Binding a Greasy, Charge-Rimmed Helix Surface on an Archaeal Ribosomal Protein

How does an antibody hold a surface that is oily in the middle and charged around the edge? Greasy side chains want greasy partners and shed water when they are buried. Charged ones want an opposite charge or a hydrogen bond, and pay a price if they are buried without one. The target here is the archaeal 50S ribosomal protein L23, and the site is mostly helix with a short loop. The binder is an antibody Fv, a heavy-chain and a light-chain variable domain. Structures and binding changes alike are computed, not measured at the bench.

The target sequence: MVSNKKYKGSKHVLSMKSLIPSHREKRRYLLLKGKDLKKNFTNAIKEFVGILGLSEASPMWVKENIVSVNRKSLDKVKASLAIYSEKIELIKVSGTLKSLN

The starting antibody, with each chain numbered sequentially from its own first residue: VH: EVQLQESGPSLVKPSQTLSLTCSVTGDSDTSDWWSWIRKFPGNKLEYMGYIVNIDYTLYHPSLKSRISITRDTSKNQYYLQLNSVTTEDTATYYCARGGFEYWGQGTSVTVSS VL: DIVLTQSPATLSVTPGDSVSLSCRASQSIGDALHWYQQKSHESPRLLIKYNGARKSGIPSRFSGSGSGTDFTLSINSVETEDFGMYFCQQNGVEIKTFGGGTKLEIK

On the target, Phe48, Ala79, Ala82 and Ile83 supply grease, while Lys46, Glu47, Asp75, Lys76 and Lys78 supply charge. In the starting model, the heavy chain mostly covers the greasy part and the light chain mostly bonds to the stretch from Glu47 to Leu52. Each round below tests one or two replacements against the best design so far.

If the light-chain Gly92Ser variant were made, would it lose grip on the target?
Result: Yes, its predicted grip would loosen. Gly92 sits in CDR-L3, where its backbone hydrogen-bonds with the backbone of the target's Leu52. With Ser92, the model no longer places this residue reliably. Perhaps the spot has little room for even a small side chain. The starting design remains the one to beat.

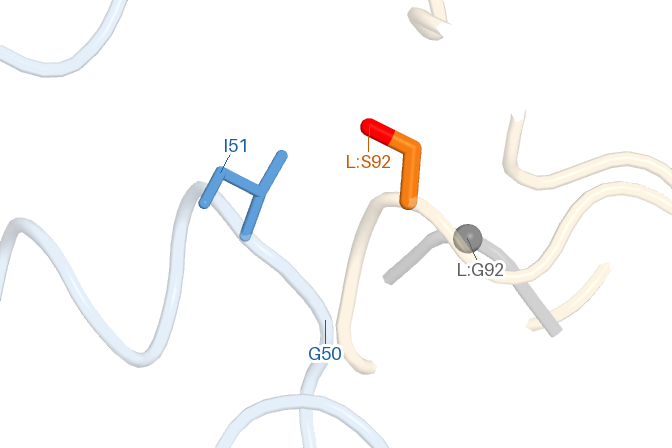
Light-chain Gly92Ser near the target's Gly50 and Ile51, with the old side chain in gray, the new one in orange and the target's residues in blue. Here and below, any dashes link polar atoms that lie close in one sampled model; the text goes by what most predictions agree on, which may be fewer bonds.

Would the light-chain Tyr50Trp variant bind the target weaker than the best design so far, or stronger?
Result: Probably neither; the two are predicted to be roughly equal. Tyr50, in CDR-L2, hydrogen-bonds to the target's Glu47. Trp50 gives that up and lies against the target's Lys46 instead. One contact seems to make up for the other, and the replacement is not carried forward.

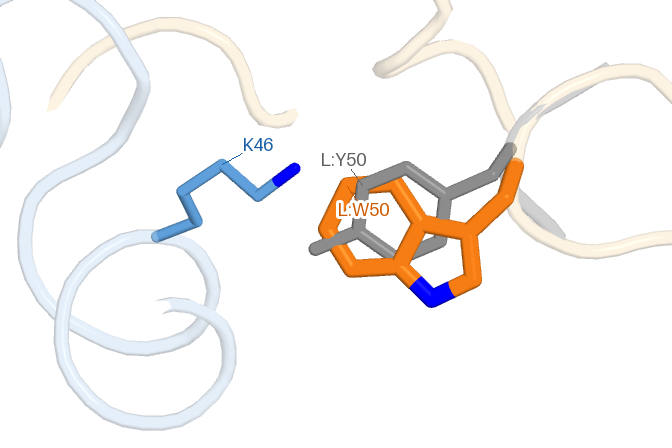
Light-chain Tyr50Trp beside the target's Lys46, with the old binder laid onto the new pose.

Describe the change in predicted affinity resulting from heavy-chain Tyr50Leu.
Result: Predicted affinity rises, and by a wide margin. Tyr50, in CDR-H2, rests against the target's Phe48, and so does Leu50. The contacts therefore don't explain the size of the gain. A smaller, wholly greasy side chain may simply suit this oily neighbour better than one carrying a hydroxyl. Leu50 is kept, giving a new best design so far.

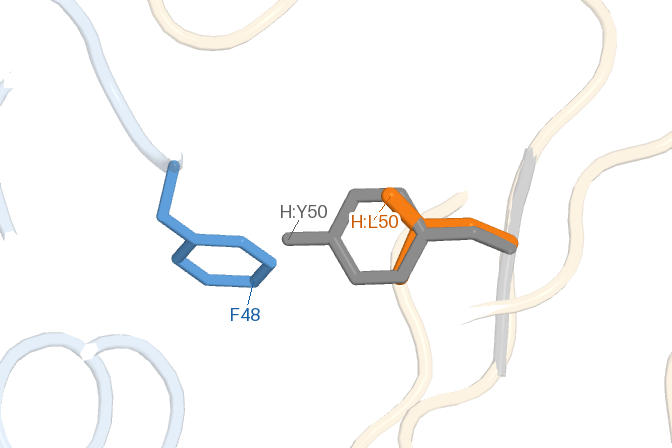
Heavy-chain Tyr50Leu beside the target's Phe48, with the old binder laid onto the new pose.

Is there any binding benefit from heavy-chain Tyr56Val?
Result: None. It's a predicted liability. Tyr56, also in CDR-H2, reaches across the target's Phe48, Asp75, Lys76 and Ala79. Val56 keeps only Ala79. The likely reason is size: the shorter side chain cannot cover the same ground. Tyr56 stays.

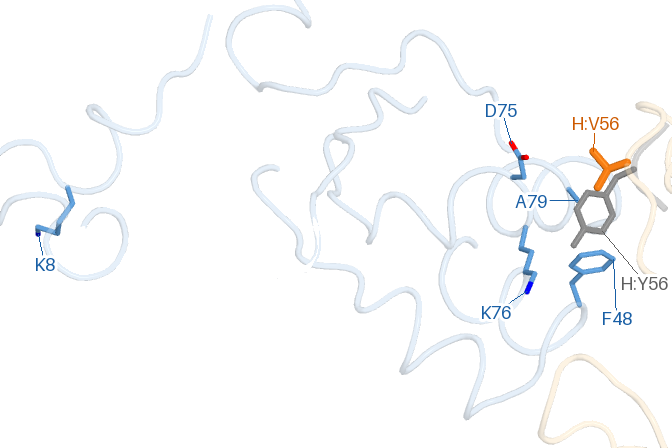
Heavy-chain Tyr56Val among the target's Lys8, Phe48, Asp75, Lys76 and Ala79.

What's the verdict on heavy-chain Val52Gly together with light-chain Lys96Met?
Result: Unfavourable, with much weaker binding predicted. Val52, in CDR-H2, nestles against the target's Phe48 and Ile83. Lys96, in CDR-L3, uses its side chain to hydrogen-bond to the backbone of Phe48. Neither new residue is placed with confidence. Glycine has no side chain to bury, and methionine lacks lysine's charged amine, so either loss could hurt. The round cannot separate them, and both are dropped.

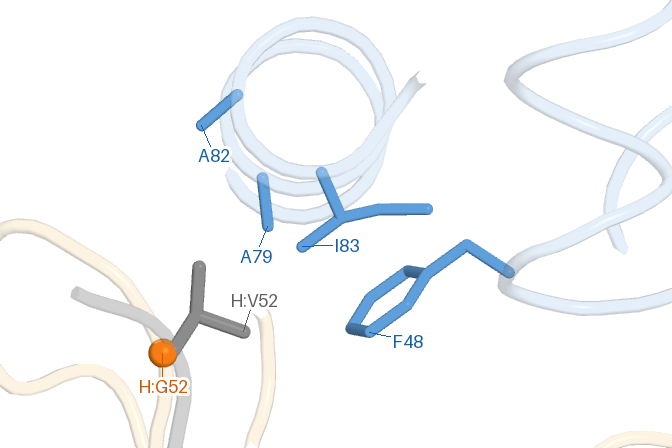
Heavy-chain Val52Gly near the target's Phe48, Ala79, Ala82 and Ile83, with the variant laid onto the earlier design's pose.

If the variant with heavy-chain Trp33Phe and light-chain Gly92Tyr were made, would it lose grip on the target?
Result: Yes, its grip is predicted to loosen badly. Trp33, in CDR-H1, covers the target's Phe48 and Ile83, while the backbone of light-chain Gly92 bonds with those of Ile51 and Leu52. Both sets of contacts become uncertain. Phenylalanine is smaller than tryptophan, and tyrosine is far bulkier than glycine, so either change might be to blame. The best design so far is unchanged.

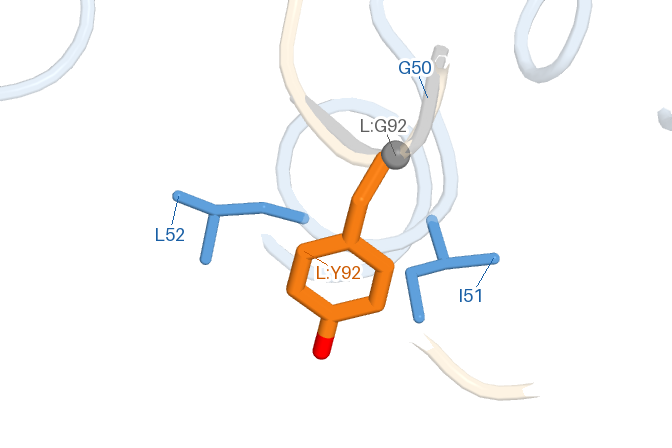
Light-chain Gly92Tyr near the target's Gly50, Ile51 and Leu52, with the variant laid onto the earlier design's pose.

Would the variant with heavy-chain Tyr56Ile and light-chain Ile95Leu bind the target weaker than the best design so far, or stronger?
Result: Weaker, most likely. Ile56 still touches the target's Asp75 and Ala79 but loses Phe48 and Lys76. Heavy-chain Leu58 picks up Phe48, which evidently does not make up the difference. Light-chain residue 95, in CDR-L3, has no steady target contact before or after. The lost reach at position 56 is a plausible cause, though the pairing leaves some doubt. Neither replacement is kept.

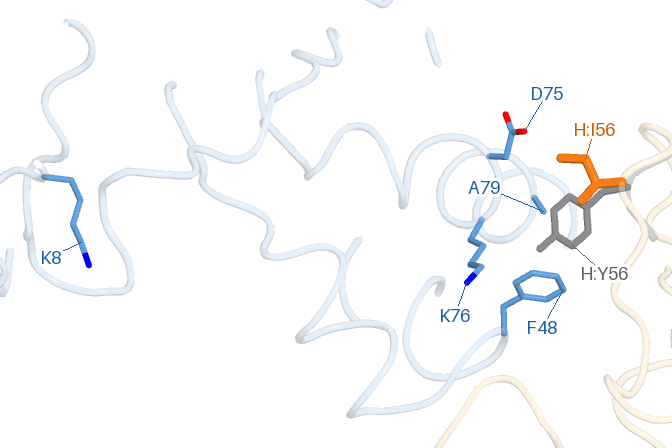
Heavy-chain Tyr56Ile among the target's Lys8, Phe48, Asp75, Lys76 and Ala79.

Describe the change in predicted affinity resulting from heavy-chain Tyr56Trp plus light-chain Ile95His.
Result: Predicted affinity falls steeply. Yet Trp56 meets the same four target residues as Tyr56 did: Phe48, Asp75, Lys76 and Ala79. Light-chain position 95 again makes no steady contact with the target. The contacts do not explain this drop, and the round cannot say which replacement causes it. Both are set aside.

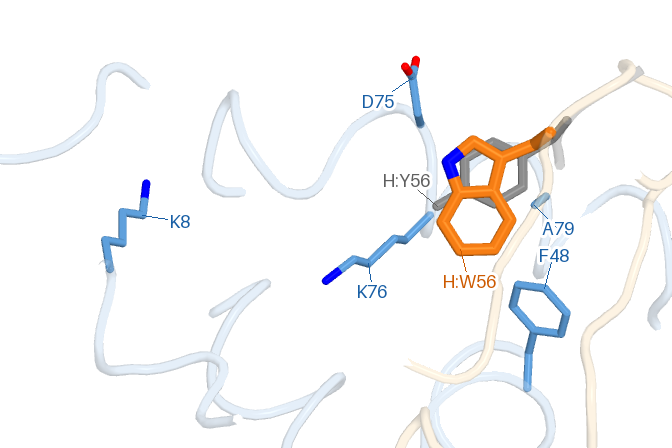
Heavy-chain Tyr56Trp among the target's Lys8, Phe48, Asp75, Lys76 and Ala79.

Is there any binding benefit from heavy-chain Ile54Val combined with heavy-chain Tyr56Trp?
Result: None. The pair is a serious predicted liability. Ile54, in CDR-H2, sits on the target's Ala79 and Ala82, and Tyr56 covers its usual four residues. In the variant, neither position is modelled with confidence. Valine is slightly smaller than isoleucine and may fill the greasy spot less well, but Trp56 could equally be at fault. Ile54 and Tyr56 both stay.

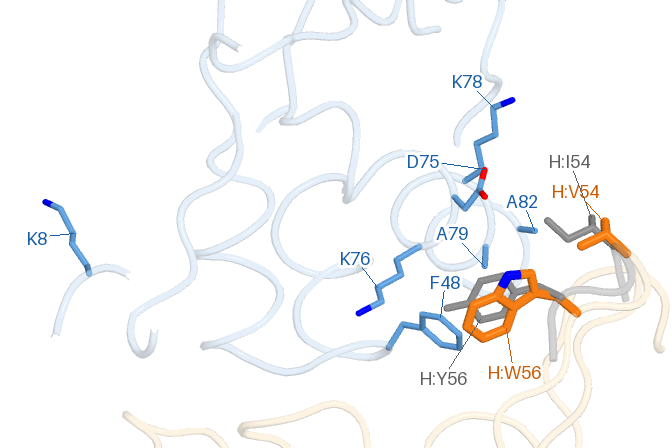
Heavy-chain Ile54Val and Tyr56Trp near the target's Lys8, Phe48, Asp75, Lys76, Lys78, Ala79 and Ala82.

What's the verdict on heavy-chain Leu50Pro?
Result: Neutral. Binding is predicted to be about unchanged. Leu50 rests firmly on the target's Phe48, whereas Pro50 makes only slight contact with it. Both side chains are compact and greasy, which may be why little is lost. Leu50 remains in the best design so far.

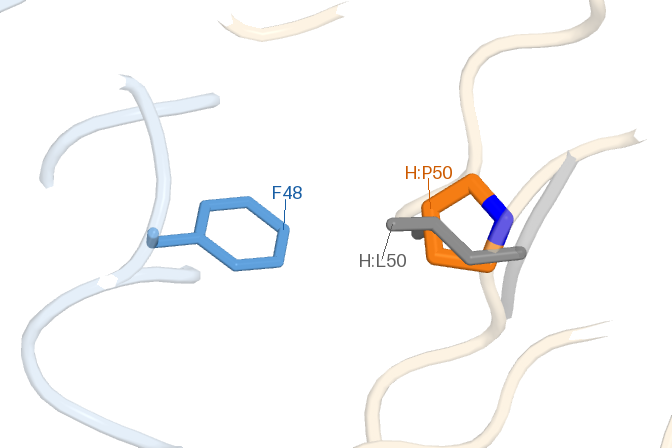
Heavy-chain Leu50Pro beside the target's Phe48.

If the variant with heavy-chain Ser31Asp and Tyr56Met were made, would it lose grip on the target?
Result: Yes, and the predicted loss is large. Ser31, in CDR-H1, lightly touches the target's Ala82, Ile83 and Tyr84; Asp31 lightly touches the first two. Met56 keeps Phe48, Lys76 and Ala79 but gives up Asp75. A negative charge beside greasy residues may be costly, and so may losing tyrosine's ring. The two effects cannot be told apart, and neither replacement goes forward.

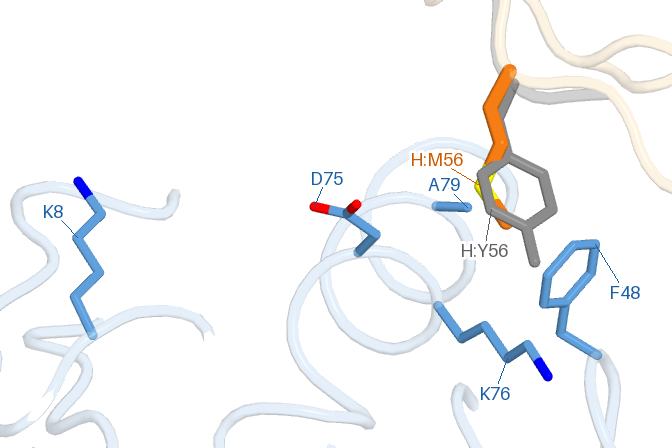
Heavy-chain Tyr56Met among the target's Lys8, Phe48, Asp75, Lys76 and Ala79.

Would the variant with heavy-chain Asp32Ser and light-chain Lys96Arg bind the target weaker than the best design so far, or stronger?
Result: Stronger, most likely. Position 32, in CDR-H1, makes the same slight contact with the target's Ala82 and Ile83 either way. Arg96 hydrogen-bonds through its side chain to the backbones of both Glu47 and Phe48, where Lys96 reached only Phe48. The light-chain Gly92 bond with Leu52 disappears, yet the prediction still improves. Arginine's greater bonding capacity may help, as may removing a charge near grease; the credit stays shared. Both are kept in a new best design so far.

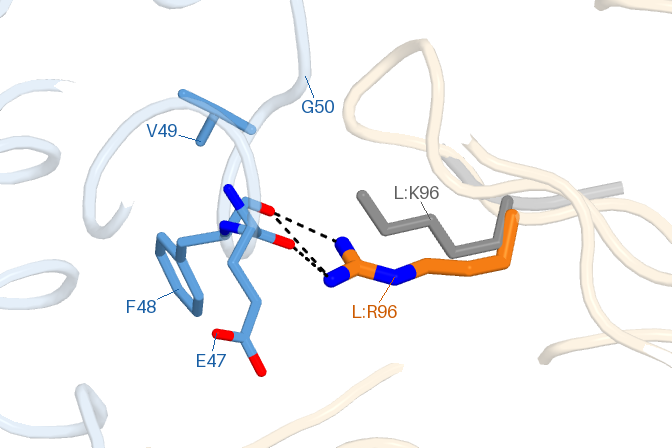
Light-chain Lys96Arg near the target's Glu47, Phe48, Val49 and Gly50.

Describe the change in predicted affinity resulting from heavy-chain Ser32Thr plus light-chain Gly92Ala.
Result: Predicted affinity falls. Thr32 lightly touches the target's Ile83 but no longer Ala82. The backbone of Ala92 bonds with Ile51 and Leu52, where Gly92 had only Ile51, and light-chain Glu94 gains contact with Lys76. On contacts alone this looks like no loss, so they do not explain the result. Ser32 and Gly92 stay.

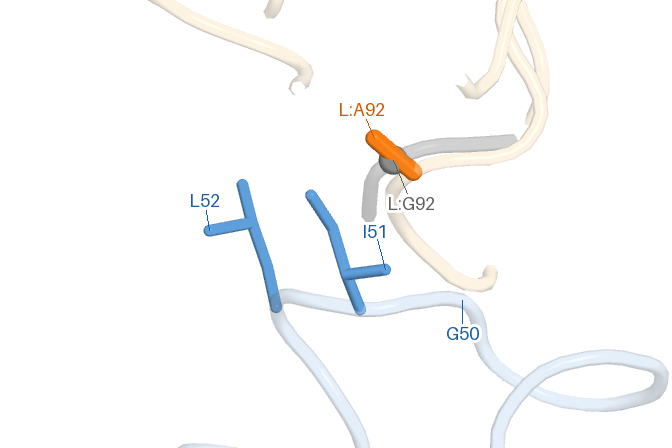
Light-chain Gly92Ala near the target's Gly50, Ile51 and Leu52, with the old binder laid onto the new pose.

Is there any binding benefit from heavy-chain Tyr56Ala together with light-chain Tyr50Leu?
Result: None. It's a heavy predicted liability. Ala56 has no steady contact with the target, so all four of Tyr56's partners are lost, and heavy-chain Ile54 also lets go of Lys78. Light-chain Tyr50 had only a slight contact with Glu47, and Leu50 has none. Alanine's tiny side chain probably matters, but the round does not isolate it. Both tyrosines stay.

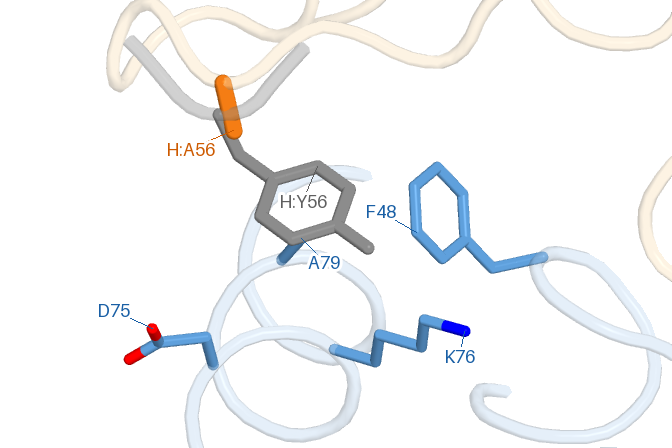
Heavy-chain Tyr56Ala near the target's Phe48, Asp75, Lys76 and Ala79.

What's the verdict on heavy-chain Leu50Ile with light-chain Ala32Gly?
Result: Favourable: binding is predicted to improve. Ile50 touches the target's Phe48 only lightly, and light-chain position 32, in CDR-L1, has no steady contact before or after. The gains appear elsewhere in the light chain: Asp31 forms a salt bridge with Lys46, Lys49 forms one with Glu47, and the Gly92 backbone bonds with Leu52 again. These opposite-charge pairs may account for the improvement, but neither replacement can claim it alone. Both are carried forward.

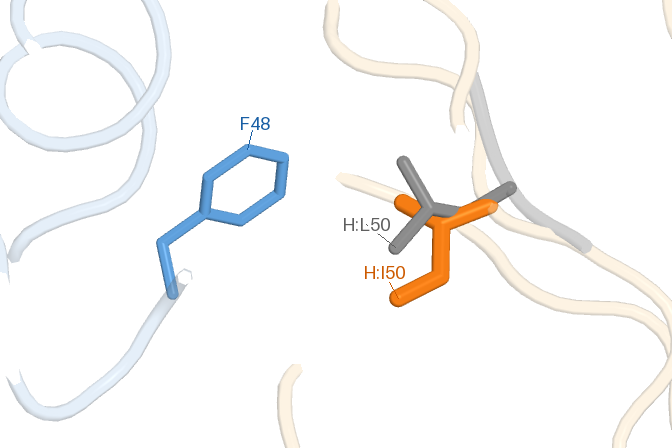
Heavy-chain Leu50Ile beside the target's Phe48.

The best design overall is this last one. It differs from the start by heavy-chain Asp32Ser and Tyr50Ile and light-chain Ala32Gly and Lys96Arg, and its predicted binding is far stronger than the starting antibody's.

The final antibody sequence: VH: EVQLQESGPSLVKPSQTLSLTCSVTGDSDTSSWWSWIRKFPGNKLEYMGIIVNIDYTLYHPSLKSRISITRDTSKNQYYLQLNSVTTEDTATYYCARGGFEYWGQGTSVTVSS VL: DIVLTQSPATLSVTPGDSVSLSCRASQSIGDGLHWYQQKSHESPRLLIKYNGARKSGIPSRFSGSGSGTDFTLSINSVETEDFGMYFCQQNGVEIRTFGGGTKLEIK

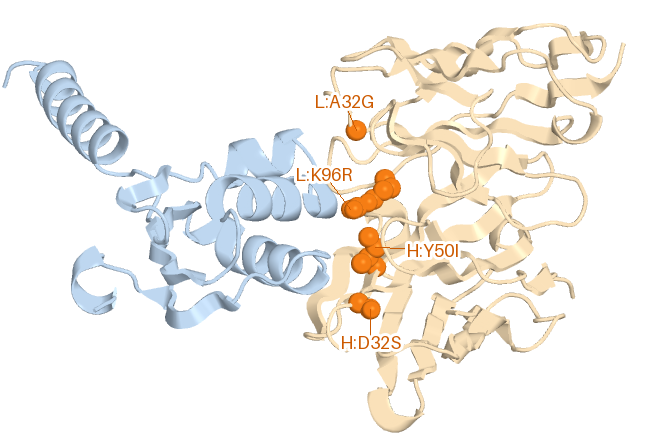
The whole final complex, with the target in pale blue, the binder in pale orange and the side chains that differ from the start as orange spheres.

What does this target want from a binder? The predictions favor a greasy heavy-chain centre and a light chain that bonds and pairs charges around it. At heavy-chain position 56, they favor Tyr, which spans Phe48, Asp75, Lys76 and Ala79. Val alone is worse, and Ile, Met, Ala and Trp all appear in weaker variants, though always with a partner replacement. At heavy-chain position 50, compact greasy residues are preferred to Tyr: Leu is much better, Pro matches Leu, and Ile appears in a further gain that it shares. Heavy-chain Trp33, Val52 and Ile54 cover the greasy patch and are best kept, although their replacements were tried only in pairs.

On the light chain, position 92 favors Gly: Ser is worse alone, and Ala and Tyr appear in losing pairs. Position 96 calls for a side chain that can hydrogen-bond to the target's backbone, with Arg the leading choice and Met a doubtful one. Asp31, Lys49 and Glu94 suit the opposite charges of Lys46, Glu47 and Lys76. Be wary of shrinking the large heavy-chain contacts, adding bulk at light-chain Gly92, or, more tentatively, placing a negative charge near Ala82 and Ile83. Matching contacts are no guarantee either, as the Trp56 pair with light-chain His95 shows.